Mutating a minibinder against a Bacteroides eggerthii DUF3244 protein

The target is the DUF3244 domain-containing protein from Bacteroides eggerthii.

Target sequence: MADTRSSPAILITQDNNIIYIYTDSPIQNIKITVKDETGNLVYSEYITNIYNRYPIFINNAESGIYMINLTINYTFQYYGIFDINE

Starting binder sequence: MIELDDGKITVEFDEKYDVYLAKDEEGEPPALVLVPKGSTDEEVEDRIKRLASMIIEFFKEQQ

All structures and binding outcomes here are computed predictions, with nothing measured at the bench.

Round 1 applies L32A/E43V/R50N/L51F to the starting binder, our first incumbent, or best design so far. Binder L32 makes a backbone hydrogen bond with target I12, E43 touches target T4, R50 contacts target S7, A9 and D24, and L51 rests on target A9, I10 and L11. The variant scores far below the incumbent. No reliable binding arrangement emerges. Losing the salt bridge to target D24 or crowding position 51 might contribute, but the mutations cannot be separated.

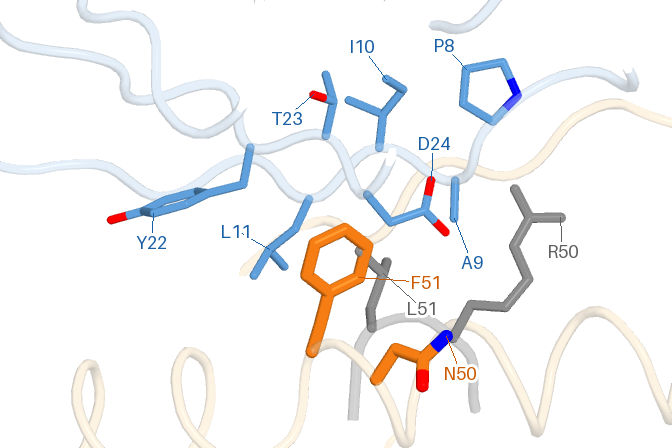
Binder L51F and R50N near target A9, L11 and D24, with old side chains gray, new ones orange and target residues blue. The close-ups each come from a single predicted structure, whose polar contacts are dashed; the text goes by what most predictions agree on, which may be fewer bonds.

Round 2 tries M54V on the binder's helix, where methionine lies against target Y22, T23 and D24. The mutation is computed to be favorable and is carried forward. Valine keeps the contact with target Y22, while binder D18, V19 and L32 gain packing against target Y79, G80 and I12, respectively. A shorter side chain may let the binder's strands settle closer.

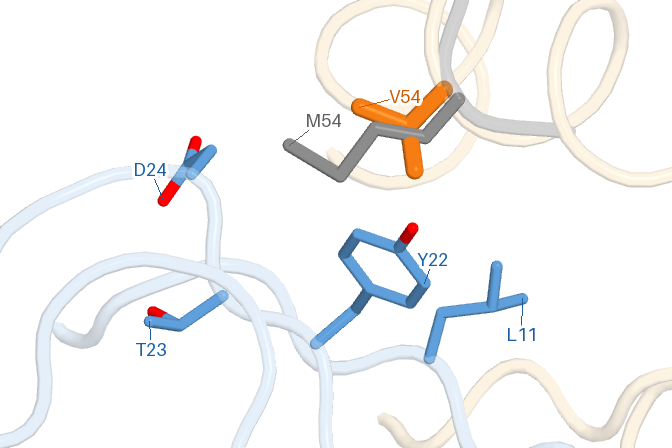
Binder M54V beside target Y22, T23 and D24.

Round 3 makes L51M/F58Y on the same helix. Binder L51 touches target A9 and L11, and F58 touches target T13. The pair scores above the incumbent and replaces it. Those contacts persist, M51 also reaches target Y22, and binder Y17 gains a backbone hydrogen bond with target I81. Flexible methionine may fit this surface better than branched leucine, though the tyrosine could share the credit.

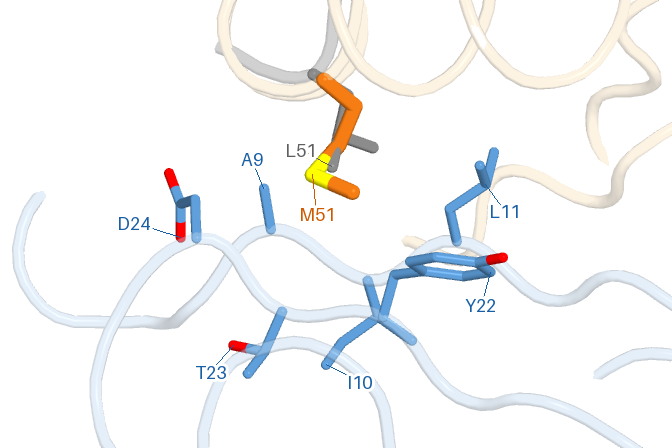
Binder L51M with target A9, L11 and Y22.

Round 4 tests V19T, at a binder strand position that sits against target G80. It scores about level with the incumbent and is not kept. The binder docks differently, with threonine only grazing target I12, so a similar outcome need not mean a similar structure.

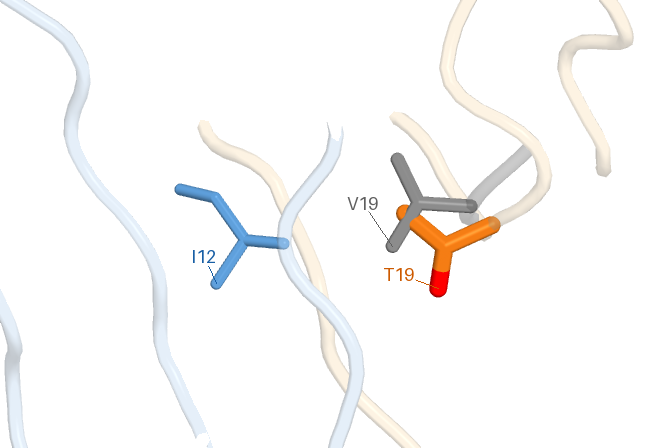
Binder V19T near target I12, with the old binder overlaid on the new pose.

Round 5 combines E3K/Y17R/V19T/R47P. Binder E3 has no lasting target contact, Y17 engages target I81 and D83, V19 touches target G80, and R47 hydrogen-bonds to target S7 and touches A9. The set is computed to be favorable, and all four mutations join the incumbent. R17 keeps the backbone bond to target I81 and forms a salt bridge with D83, while P47 nestles against target P8 and A9. T19 still meets target G80, and K3 stays unengaged. Charge pairing and compact packing plausibly outweigh contacts lost by binder L34 and R50, but neither effect is isolated.

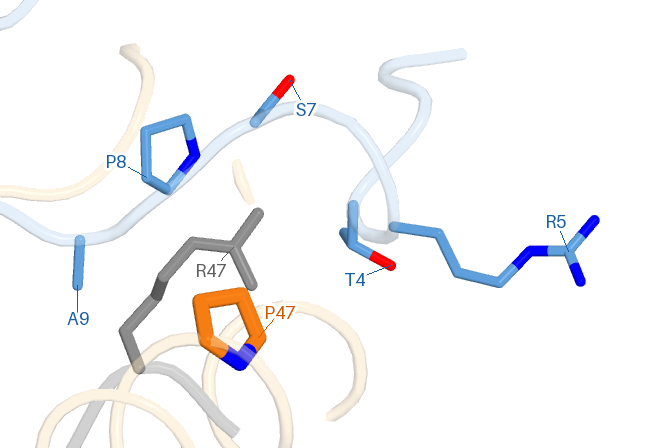
Binder R47P beside target S7, P8 and A9.

Round 6 introduces R17H/V33P/V35W/M51L. Binder R17 pairs with target I81 and D83, V33 and V35 only brush the target, and M51 spans target A9, L11, Y22 and D24. This scores far below the incumbent, and the binder cannot be placed with confidence. Proline lacks a backbone NH and may distort the strand that pairs with the target, while histidine probably weakens the charge pairing.

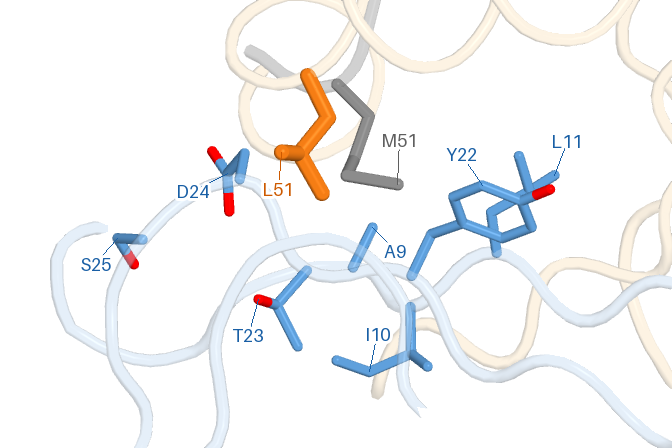
Binder M51L overlaid on the earlier pose, near target A9, L11 and Y22.

Round 7 makes E43H/M51E in the helix. Binder E43 now has no steady partner, while M51 covers target A9, L11, Y22 and D24. The change is computed to be unfavorable. H43 remains free, and E51 touches target A9 and hydrogen-bonds to the L11 backbone but loses the other packing. A carboxylate probably suits this largely nonpolar patch poorly, especially near acidic target D24.

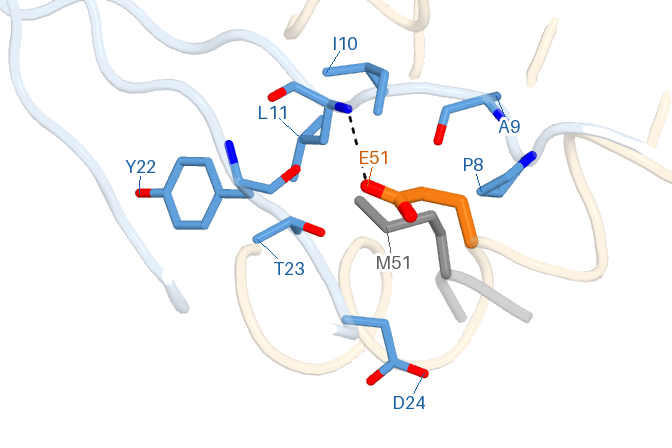
Binder M51E among target A9, L11, Y22 and D24.

Round 8 tries L34F. This binder strand residue bonds to target I10 through its backbone and lays its side chain against target I12, L70 and Y78. The mutant scores far below the incumbent. Phenylalanine adds packing with target I10, I68, Y79 and G80, yet binder R17 loses its salt bridge and M51 leaves target Y22. The larger ring may shift the binder, gaining local contact at the expense of the overall fit.

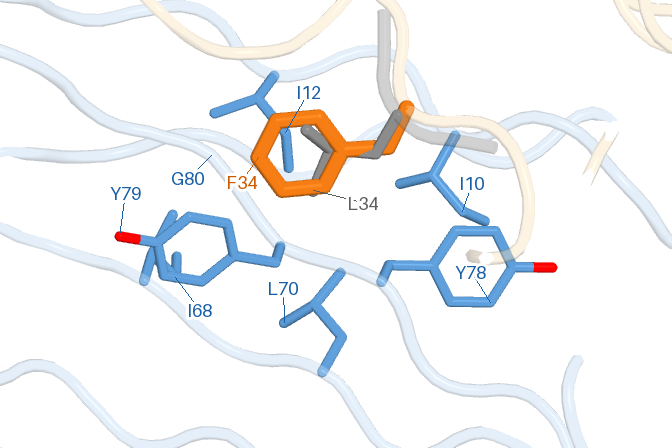
Binder L34F among target I10, I12, I68, L70 and Y78.

Round 9 brings K16L/R17D/L32M/P36R. Binder K16 grazes target I81, R17 holds target I81 and D83, L32 lies on target I12, and P36 touches target S7 and Y78. Together they are computed to be strongly unfavorable. M32 and R36 broaden their contacts, but D17 loses both the salt bridge and the backbone bond, and binder D18 and T19 lose their packing. Repulsion from target D83 is a plausible cause.

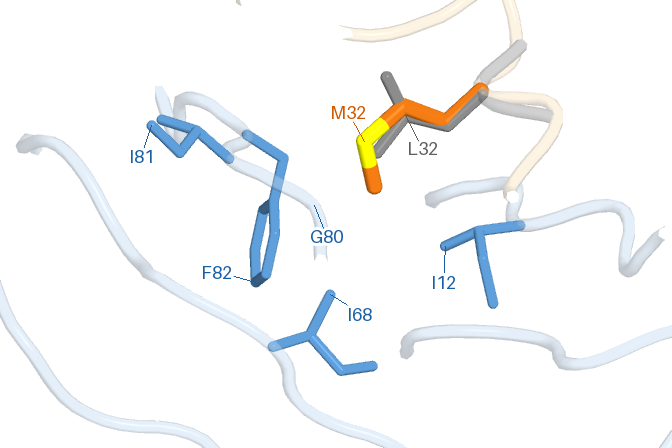
Binder L32M with target I12, G80 and F82.

Round 10 tests A31R, where the binder's strand alanine sits against target L11. It scores below the incumbent. Arginine contacts target T13 instead, suggesting that a long, charged side chain cannot reproduce the close nonpolar fit of a methyl group.

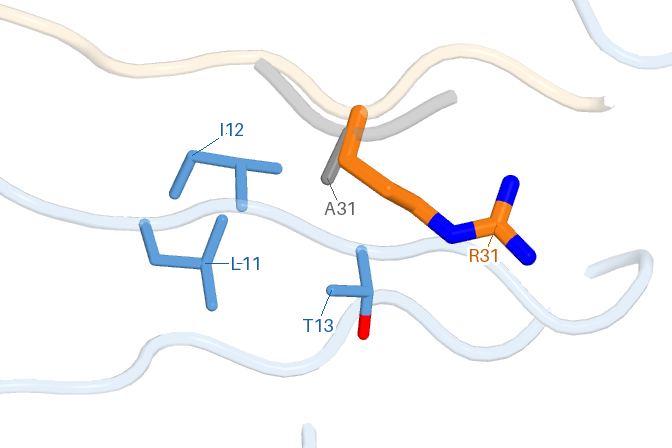
Binder A31R beside target L11, I12 and T13.

Round 11 applies R17I/D18F/R50K/V54A. Binder R17 bonds with target I81 and D83, D18 touches target Y79, R50 makes only glancing contacts, and V54 meets target Y22 and D24. The result scores far below the incumbent, with no dependable model of the complex. Isoleucine cannot form a salt bridge and alanine offers less packing surface, so either might contribute.

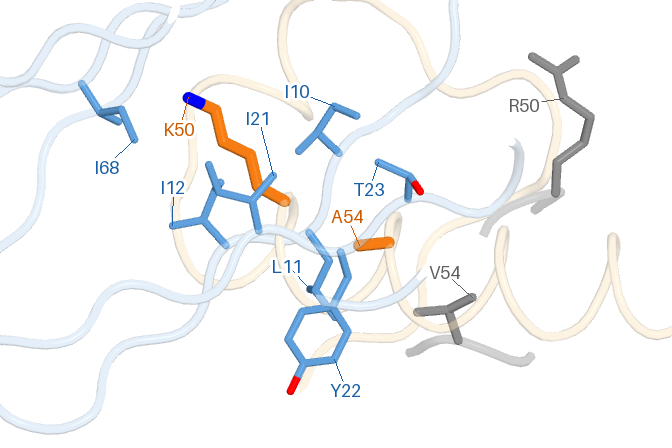
Binder R50K and V54A overlaid on the earlier pose, with target L11, Y22 and T23.

Round 12 makes L34K/I48L. Binder L34 rests among target I12, L70 and Y78, while I48 just reaches target A9. This pair is computed to be highly unfavorable. The binder's placement is uncertain, but burying a lysine charge among hydrophobic residues would probably be costly.

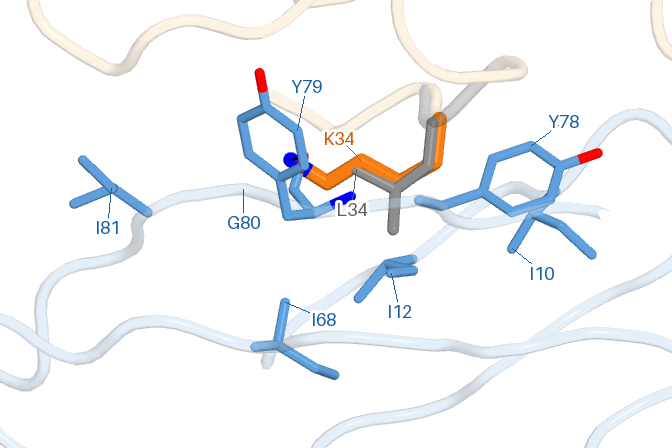
Binder L34K with target I10, I12 and Y78.

Round 13 tries K16E/R17Y/P47F/M51L. Binder K16 skims target I81, R17 pairs with target I81 and D83, P47 touches target P8 and A9, and M51 reaches target A9, L11, Y22 and D24. The variant scores below the incumbent. Y17 hydrogen-bonds to target D83 in place of the salt bridge, F47 adds target S7, and L51 gains target I10 but gives up Y22 and D24. These losses fit a preference for binder R17 and M51 without proving it.

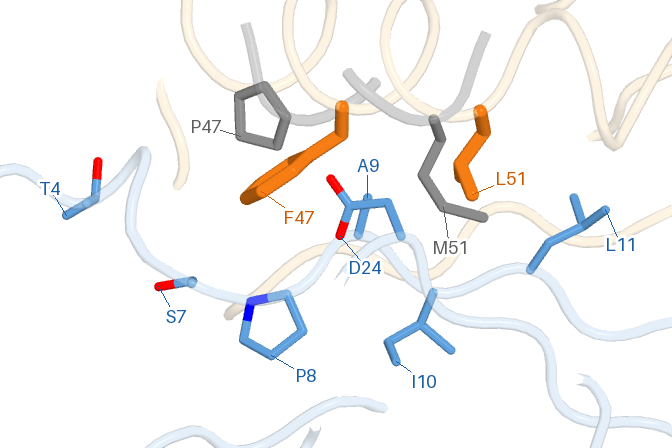
Binder M51L and P47F near target S7, P8, A9 and L11.

Round 14 introduces P36I/E43W. Binder P36 lies in a loop against target S7 and Y78, and E43 has no stable contact. The combination is computed to be very unfavorable and yields no trustworthy complex. Proline may help shape the loop, but there are no new contacts to explain the result.

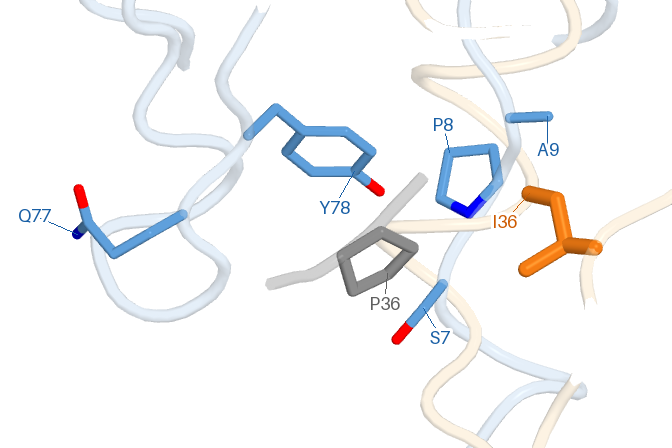
Binder P36I overlaid on the earlier pose, near target S7 and Y78.

Round 15 tests V33M/Y58Q. Binder V33 lightly touches target A9, I10 and L11, while Y58 covers target L11, T13 and Y22. This design scores far below the incumbent. M33 packs more fully, and Q58 hydrogen-bonds to target Y22 but leaves L11. Binder L32, P36 and K37 all lose packing, so extra bulk on the strand or loss of the aromatic ring may unsettle the fit.

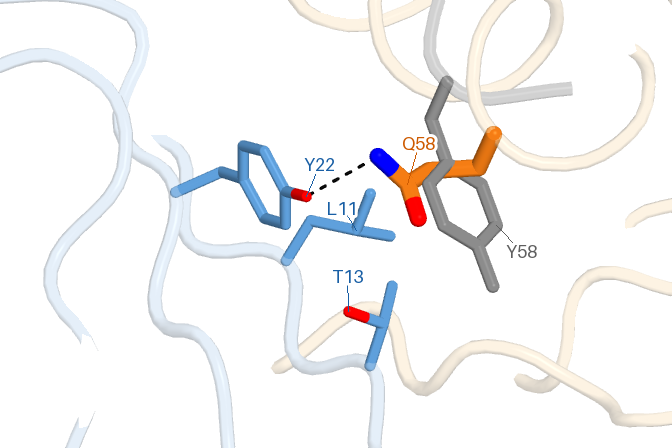
Binder Y58Q beside target L11, T13 and Y22.

Round 16 makes A31Y/L32Q/L34K/V35I. Binder A31 touches target L11, L32 meets target I12, L34 contacts target I12, L70 and Y78, and V35 brushes target A9, Q77 and Y78. The set is computed to be strongly unfavorable. No convincing docking is found, perhaps because polar side chains replace both leucines on the pairing strand.

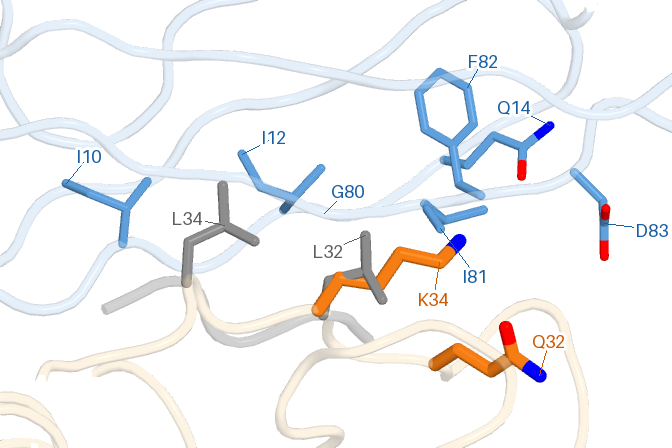
Binder L34K and L32Q overlaid on the earlier pose, near target I10, I12 and G80.

Round 17 tries D18Q/M51K. Binder D18 leans on target Y79, and M51 on target A9, L11, Y22 and D24. The pair scores below the incumbent. Q18 adds target I81, and K51 forms a salt bridge with target D24 and a hydrogen bond to the A9 backbone but loses L11 and Y22. As with glutamate here, new polar bonds seem not to repay the lost packing.

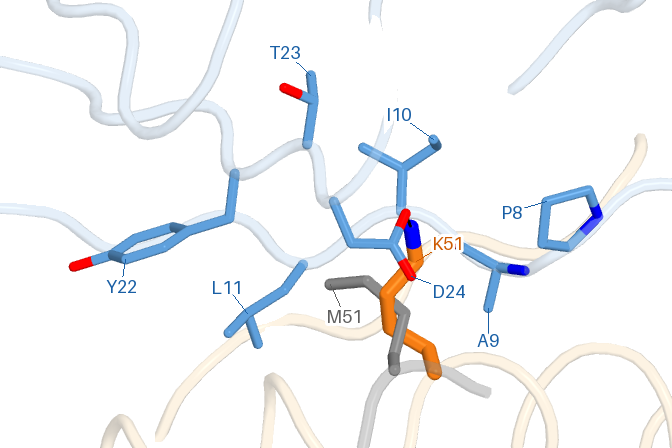
Binder M51K among target A9, L11, Y22 and D24.

Round 18 applies L32I/V35S. Binder L32 meets target I12 with both backbone and side chain, and V35 has only marginal contacts. The variant scores far below the incumbent. I32 keeps the backbone bond but packs against target F82 instead, S35 remains marginal, and binder K37 loses its backbone bond and packing with target Q77. Altered branching or a looser loop could be responsible.

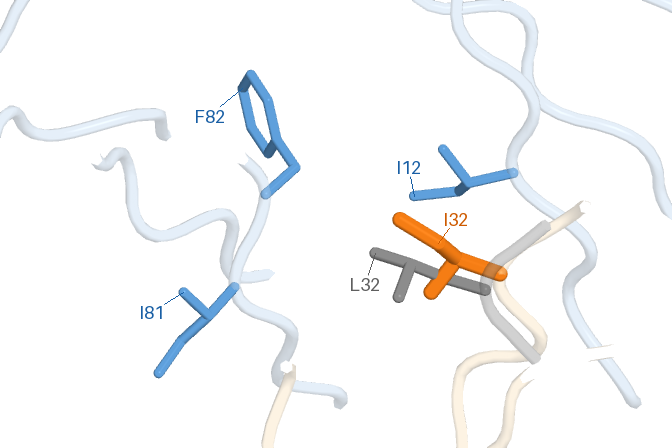
Binder L32I with target I12, I81 and F82.

The best design is the incumbent from round 5, which carries E3K/Y17R/V19T/R47P/L51M/M54V/F58Y and scores far above the start, with a confidently predicted interface.

Final binder sequence: MIKLDDGKITVEFDEKRDTYLAKDEEGEPPALVLVPKGSTDEEVEDPIKRMASVIIEYFKEQQ

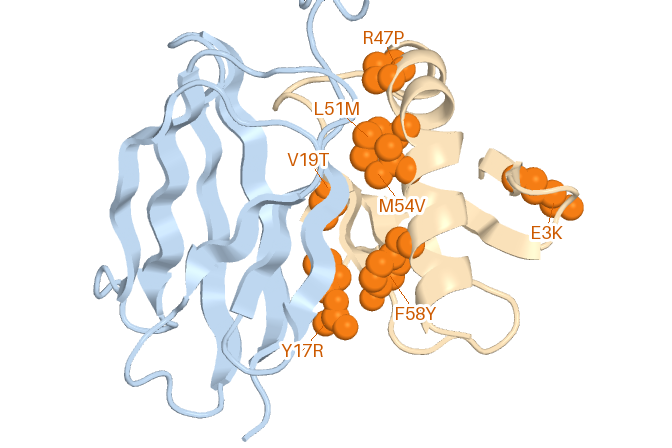
The final complex, with the target pale blue, the binder pale orange and side chains that differ from the start as orange spheres.

The predictions favor a binder anchored by backbone hydrogen bonds, from its L32 and L34 to target I12 and I10, and from its R17 and K37 to target I81 and Q77. Single mutations give the clearest side-chain preferences: small alanine over arginine at binder position 31, against target L11; leucine over phenylalanine at 34, against target I12, L70 and Y78; and compact valine over methionine at 54, against target Y22.

More tentatively, because these changed in groups, the predictions favor a positive charge at binder position 17 facing target D83, leucine at 32, prolines at 36 and 47 beside the target's S7 to A9 loop, and flexible methionine at 51 and aromatic tyrosine at 58 over target L11 and Y22. They disfavor charges at binder positions 34 and 51, and proline or extra bulk within the pairing strand. A new contact is worth little in these models if the rest of the interface loosens to make room for it.